# Fitting a nanobody to a putative pre-16S rRNA nuclease

A glutamate, flanked in sequence by a tyrosine and a lysine, sat on a helix of the target, a putative pre-16S rRNA nuclease from Eubacteriales. That helix, a second helix and the adjoining loops formed the site for a 113-residue nanobody. Every structure and outcome here was computed from a predicted interface rather than measured.

Target sequence: MGRVLAIDNGSRRIGIALSDPLRIIAQSFRTVYRNQRDPERAVCEIAEIVSENDVDEIVIGAPNRTDGKCGESLRLAEELGALLYEKTGIQPKYLDERYTTVIASRYLIETGASREKRKAVIDQMAAQVILREYLDNLRSSEN

Starting nanobody: DVQLQASGGGSVQAGGSLRLSCVASQNISSFYSVGWYRQVPGSQRERVALIARRHIDYAGSVEGRFTISRDNAKNSIYLQMNNLKPEDSAVYYCRAIGRTDYWGQGTQVTVSS

Modelled complex:
Amino acid sequence: MGRVLAIDNGSRRIGIALSDPLRIIAQSFRTVYRNQRDPERAVCEIAEIVSENDVDEIVIGAPNRTDGKCGESLRLAEELGALLYEKTGIQPKYLDERYTTVIASRYLIETGASREKRKAVIDQMAAQVILREYLDNLRSSEN
Amino acid sequence: DVQLQASGGGSVQAGGSLRLSCVASQNISSFYSVGWYRQVPGSQRERVALIARRHIDYAGSVEGRFTISRDNAKNSIYLQMNNLKPEDSAVYYCRAIGRTDYWGQGTQVTVSS
């Protein structure tokens, strides 16, 4: 069974998390940086991670706004997904993560991290939270 | 300059079979994925089949009829095409997808009704 790769698709930074082969553990793996002069580089780097880490499922966070306006973020997630599908042959799944940042923020407040540190860590943890939620959903649907 | 060499094209009647081969000059296991594409004059190339390390994807129009495979020891990629239809007529290209994309020279497949 291959690993699951989860993506937090930021405008400048793309968070990557990987599961273990048994799909039990979600770990933050890498931050991929976008380069406007070479927009293909980020997609290639993610495709390389997919190839090198025995990935057979891709999940991309697709935030739905609470006001019902699915905006630029969802479109950008789908654009990234289409590019990855072209390179890897893996059709990504999209996970609703409207509360992922709130959950991560609440957890970090409990640890006493400063407001500045919480923002930086939240950006790095978002992919891991996406992956954890996906893996939990998989276990809920199995006997 | 060309690092992928495709062969196995030809003419066949509808319902027939062909097997395409593509030999790479470099180790194909170093690419993210390898695949077959086809192009009819006046159209864009379309993906027919893609094989990655753990995943195979087919275009809907060929699923169940075409089979992609690879032999890493021979640096070779194959496309077995069964139950061929006239709409499968095209120039077929192999592609290796990595940090740099490489394309083979085309091989013509012609299916007559």
């Amino acid at each position: 069974m291959g690993r699951v790769l989860a993506i937090d698709n930021g405008s400048r930074r793309i968070g990557i998390a990987l599961s273990d082969p048994l799909r039990i553990i979600a770990q933050s793996f890498r931050t991929v940086y976008r380069n406007q002069r070479d927009p293909e580089r980020a997609v290639c780097e993610i495709a390389e991670i997919v190839s090198e880490n025995d990935v057979d499922e891709i999940v991309i966070g697709a935030p739905n706004r609470t006001d019902g306006k699915c905006g630029e973020s969802l479109r950008l997630a789908e654009e990234l997904g289409a590019l990855l599908y072209e390179k890897t042959g893996i059709q990504p799944k999209y996970l609703d993560e409207r509360y992922t940042t709130v959950i991560a923020s609440r957890y970090l407040i409990e640890t006493g991290a400063s407001r500045e540190k919480r923002k930086a860590v939240i950006d790095q943890m978002a992919a891991q939270v996406i992956l954890r939620e996906y893996l939990d959903n998989l276990r809920s649907s199995e006997n | 300059d060309v690092q992928l060499q495709a062969s196995g094209g030809g003419s066949v009647q509808a319902g027939g079979s062909l097997r395409l081969s593509c030999v790479a000059s470099q180790n194909i296991s170093s690419f993210y994925s390898v695949g077959w594409y086809r192009q009819v004059p006046g159209s864009q190339r379309e993906r027919v089949a893609l094989i990655a390390r753990r995943h195979i994807d087919y275009a809907g129009s060929v699923e169940g009829r075409f089979t992609i495979s690879r032999d890493n020891a021979k640096n070779s990629i194959y496309l077995q095409m069964n139950n061929l239809k006239p709409e499968d007529s095209a120039v077929y290209y192999c592609r290796a997808i990595g940090r740099t994309d490489y394309w083979g020279q085309g091989t013509q497949v012609t299916v007559s009704s």

Numbering runs sequentially along each chain, without an antibody scheme. Each variant was built from and compared with the parent sequence, the best design up to that point. All swaps were in the binder.

## 1. R95L

In terms of binding the target, R95L made the nanobody far inferior to the parent sequence in the prediction. R95, in CDR3, had formed a salt bridge with that helical glutamate, target E86. Leucine is shorter and uncharged, and the variant had no reliable pose, suggesting that the charge pair mattered.

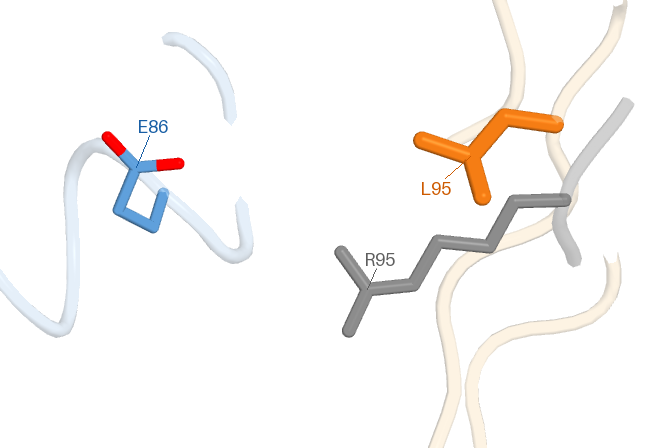
R95L beside target E86, with the old side chain in gray, the new one in orange and the target in blue. Each close-up shows one of several predicted models, with close polar atoms joined by dashes; only those that persist from model to model count as bonds in the text.

## 2. D57I

Of the parent sequence and the D57I variant, the better predicted binder was the parent, by far. In CDR2, D57 had hydrogen-bonded to target Y85 and rested against Y85 and G89. The variant could not be placed with confidence, perhaps because isoleucine's side chain offers no hydrogen bond.

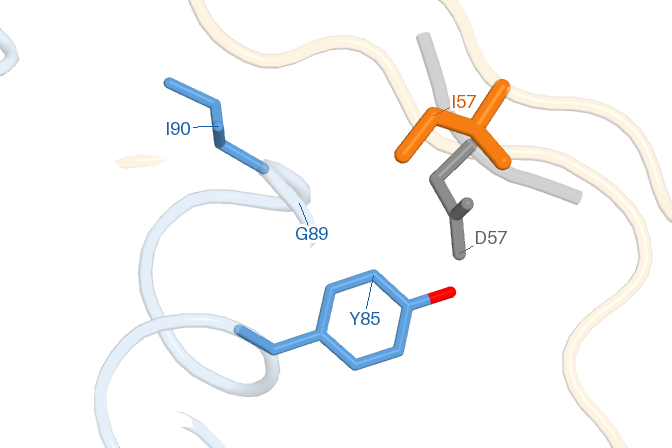
D57I with target Y85, G89 and I90.

## 3. L50Y

The L50Y variant was expected to lose a great deal of affinity. CDR2's L50 had lain against target T88. No trustworthy pose emerged with tyrosine, whose larger, more rigid side chain may have crowded the end of the target helix.

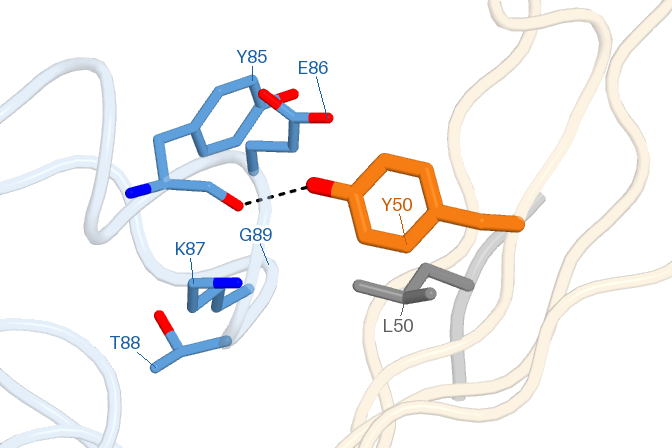
L50Y facing the target stretch from Y85 to G89.

## 4. H55G

H55G amounted to a large downgrade in modelled binding. This CDR2 histidine had covered target G89 and I90 and hydrogen-bonded to the G89 backbone. Glycine removes the side chain and makes a loop more flexible, either of which could explain why the binding position became uncertain.

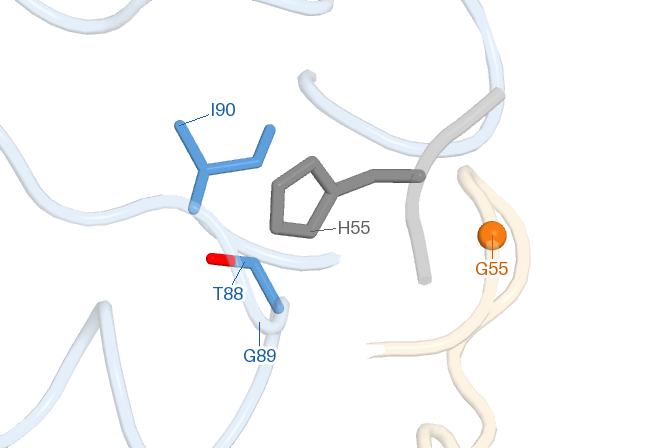
H55G near target T88, G89 and I90.

## 5. H55W

For predicted binding, H55W left the nanobody far inferior to the parent sequence. Tryptophan kept a ring where histidine had met target G89 and I90, yet gave no dependable pose. Together with the glycine result, this suggested that a modestly sized side chain suited this target loop.

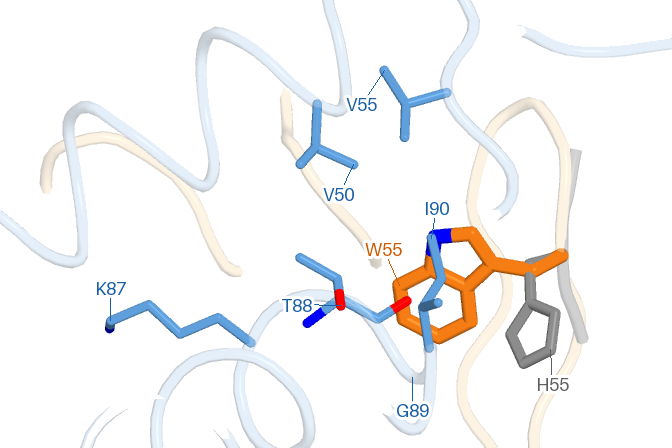
H55W laid onto the parent's pose, with target V50, V55 and K87 to I90.

## 6. Y32I and D57K

Between the parent sequence and the Y32I/D57K variant, the parent was the better computed binder. CDR1's Y32 had lain across target C44, A47 and E48, hydrogen-bonding to the C44 backbone, while binder D57 had engaged target Y85 and G89. The new contacts were unresolved, and neither swap could be blamed alone.

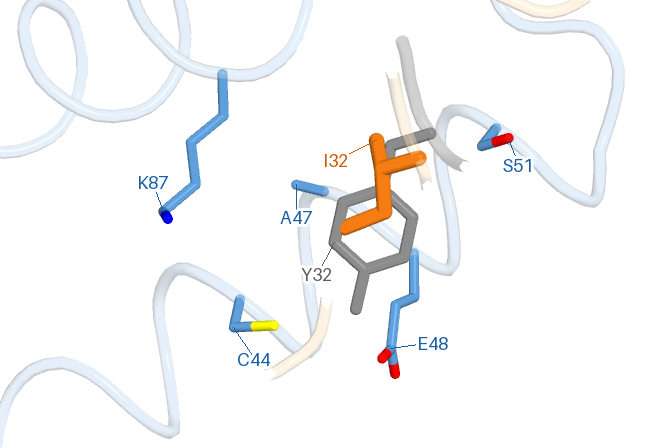
Y32I with target C44, A47, E48, S51 and K87.

## 7. Y32F and R53S

The Y32F/R53S variant was predicted to gain affinity, and it became the parent sequence. F32 kept the ring against target C44, A47 and E48 but gave up the backbone hydrogen bond. In CDR2, R53 had hydrogen-bonded to the side chain and backbone of target S51, which S53 only grazed.

Those bonds were apparently dispensable. The contacts did not explain the gain, however, and neither swap was tested alone.

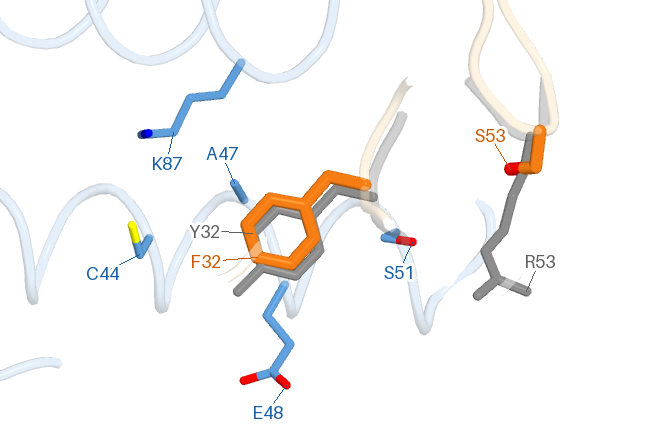
Y32F and R53S with target C44, A47, E48, S51 and K87.

## 8. R95Y

R95Y was a steep downgrade to predicted binding. Tyrosine can donate a hydrogen bond but lacks the positive charge behind arginine's salt bridge with target E86. As with leucine, no credible pose remained, again pointing to charge.

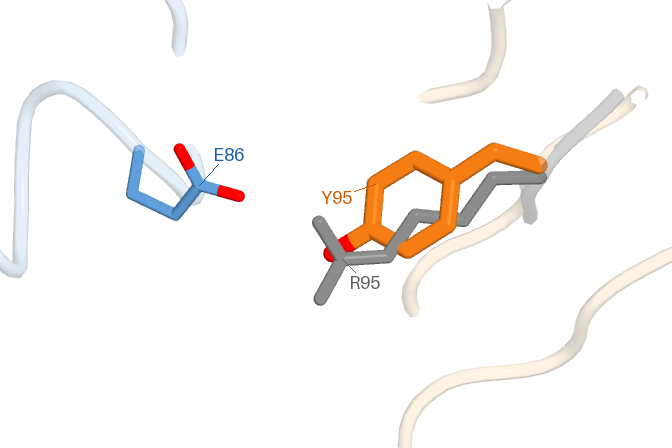
R95Y overlaid on the parent's pose beside target E86.

## 9. F32L

As a modelled binder, the F32L variant fell far below the parent sequence. F32 had packed against target C44, A47 and E48, whereas leucine's placement was uncertain. Hydrophobicity alone seemed insufficient, and a broad, flat ring probably covered this helix better.

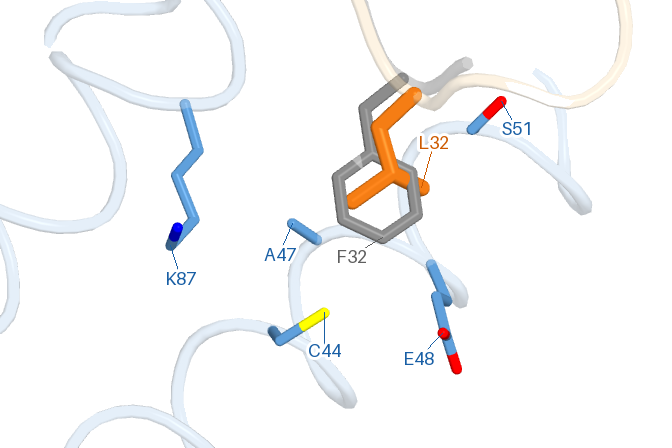
F32L near target C44, A47, E48, S51 and K87.

## 10. D101Q

Of the D101Q variant and the parent sequence, the prediction strongly favored the parent. D101, in CDR3, had made no lasting contact with the target, so direct contacts could not explain why the pose became unreliable. The aspartate may have helped shape its own loop.

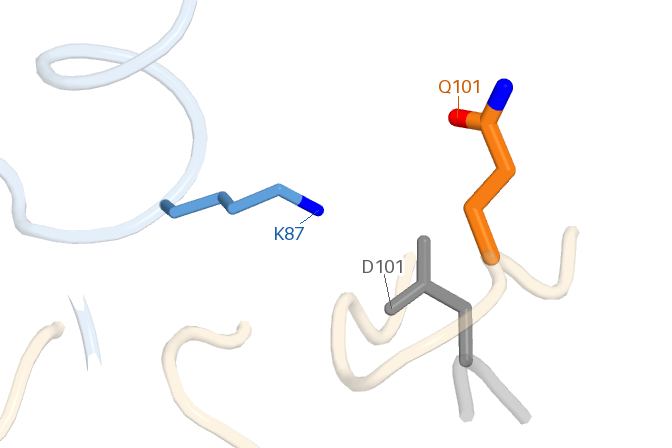
D101Q shown with target K87.

## 11. D57R

The D57R variant was expected to gain affinity, and the swap was carried forward. R57 still leaned on target Y85, but traded aspartate's hydrogen bond to Y85 for one to the G89 backbone. Arginine's reach and hydrogen-bond donors plausibly supplied what isoleucine could not. The earlier lysine had come with Y32I, so it offered no clean comparison.

Elsewhere, binder F32 and S33 settled against target K87, and the S33 hydrogen bond moved from the backbone of K87 to that of E86. Framework residue R47 stopped hydrogen-bonding to target Y85. The benefit may have reflected this wider adjustment.

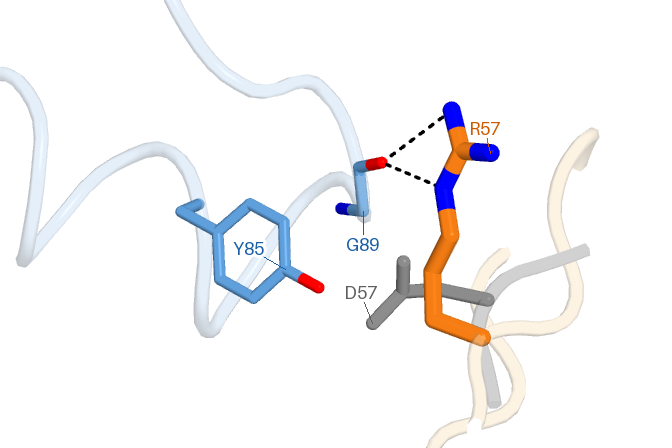
D57R beside target Y85 and G89.

## 12. F32A

F32A counted as a severe downgrade to computed binding. By now the ring spanned both target helices, touching C44, A47, E48 and K87. Alanine's methyl group presumably could not fill that space, and no convincing pose was found.

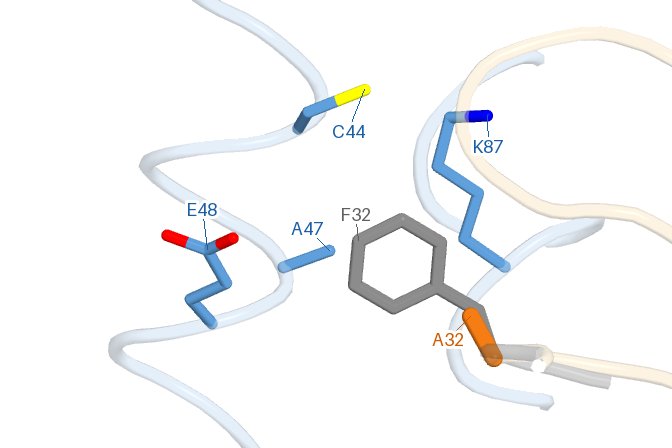
F32A laid onto the parent's pose, with target C44, A47, E48 and K87.

## 13. F32Y and A52P

Together, F32Y and A52P made predicted binding far inferior to that of the parent sequence. F32 had bridged the target helices and CDR2's A52 had touched target T88, but the variant's contacts were indeterminate. Tyrosine had been accommodated in the starting design, so proline distorting CDR2 was a plausible cause, though no variant isolated it.

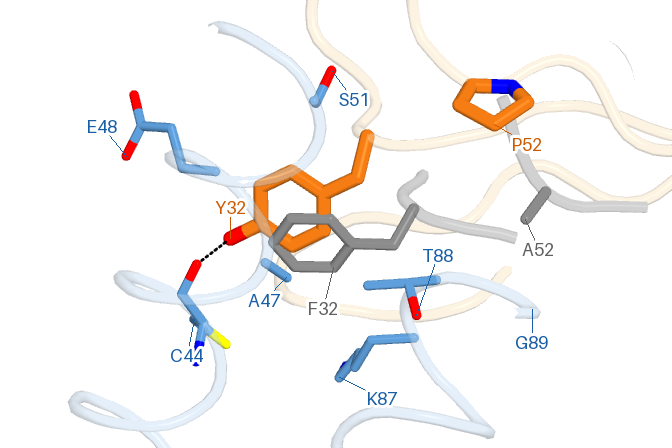
F32Y and A52P with target residues including C44, A47, E48 and T88.

## 14. I97N

Of the parent sequence and the I97N variant, the better predicted binder was the variant, which became the new parent. CDR3's I97 had by then been resting on target E86. N97 instead hydrogen-bonded to the E86 backbone and to K87, while binder L50 eased away from E86. A small amide probably suited this charged stretch better than a hydrocarbon did.

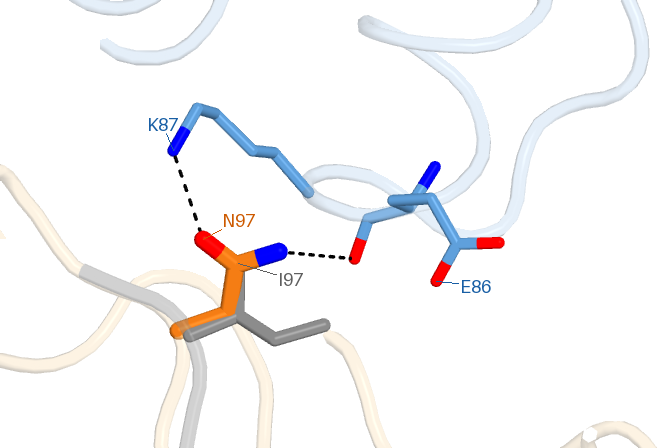
I97N beside target E86 and K87.

## 15. L50Y and R54H

The L50Y/R54H variant was predicted to lose much of its affinity. L50 had only brushed target Y85, E86 and G89, while its CDR2 neighbor R54 had formed salt bridges with target D54 and D56. Histidine, shorter and mostly neutral, would struggle to replace them. Yet the pose was unresolved and L50Y had already fared badly alone, so the cost of R54H remained unknown.

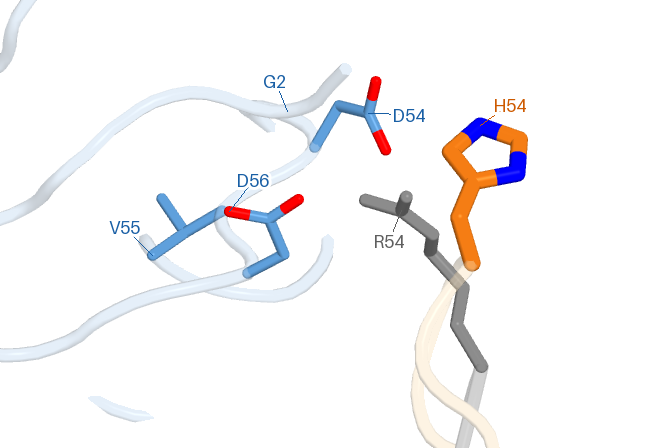
R54H with target G2, D54, V55 and D56.

## 16. S33W and N97W

S33W with N97W added up to a major downgrade in modelled binding. CDR1's S33 and CDR3's N97 had each hydrogen-bonded to the backbone of target E86 and contacted K87. The bulky tryptophans may have overfilled this polar spot, but no firm pose emerged and their effects could not be separated.

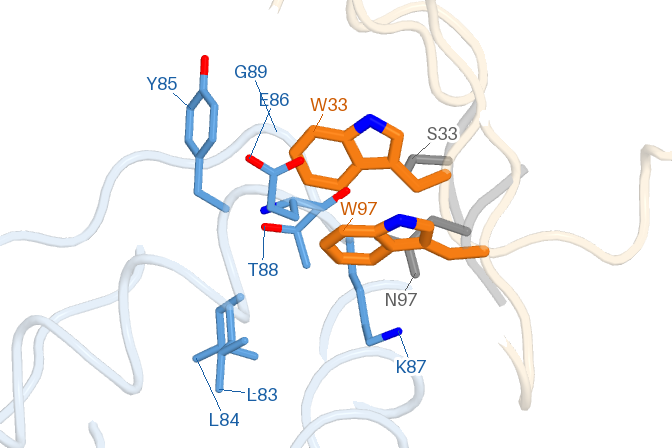
S33W and N97W overlaid on the parent's pose, with target L83 to G89.

## What this target wants from a binder

The best design carried Y32F, R53S, D57R and I97N. Its predicted binding was far better than the starting nanobody's, and its interface was modelled with confidence.

Final sequence: DVQLQASGGGSVQAGGSLRLSCVASQNISSFFSVGWYRQVPGSQRERVALIASRHIRYAGSVEGRFTISRDNAKNSIYLQMNNLKPEDSAVYYCRANGRTDYWGQGTQVTVSS

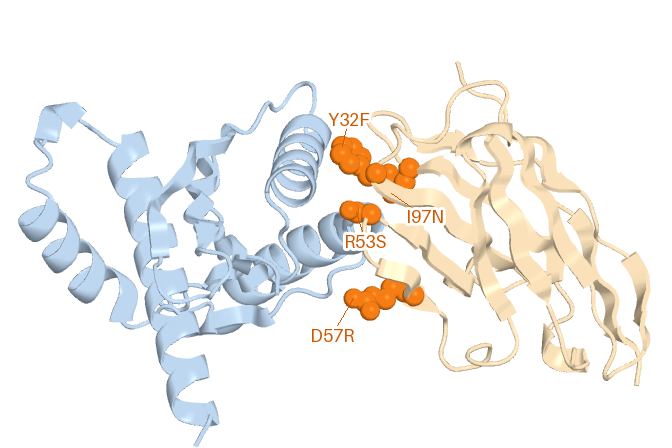
The final complex, with the target in pale blue, the binder in pale orange and side chains changed from the start as orange spheres.

The predictions favored positive and polar partners around target E86. Binder R95 and R47 formed salt bridges with it, Y37 hydrogen-bonded to it, and the small side chains of S33 and N97 reached its backbone. Next door, target K87 hydrogen-bonded with binder N97 and the G98 backbone. Binder R54 paired with target D54 and D56, and binder R99 with target E48, although neither arginine was swapped alone.

For shape, the predictions favored a phenyl ring at binder position 32 across both helices, histidine at 55 against target G89 and I90, and arginine at 57 along target Y85.

They disfavored removing the charge at 95 or 101, smaller aliphatic residues at 32, glycine or tryptophan at 55, isoleucine at 57 and tyrosine at 50. Proline at 52, histidine at 54 and tryptophans at 33 and 97 also looked worth avoiding, on the weaker evidence of paired swaps.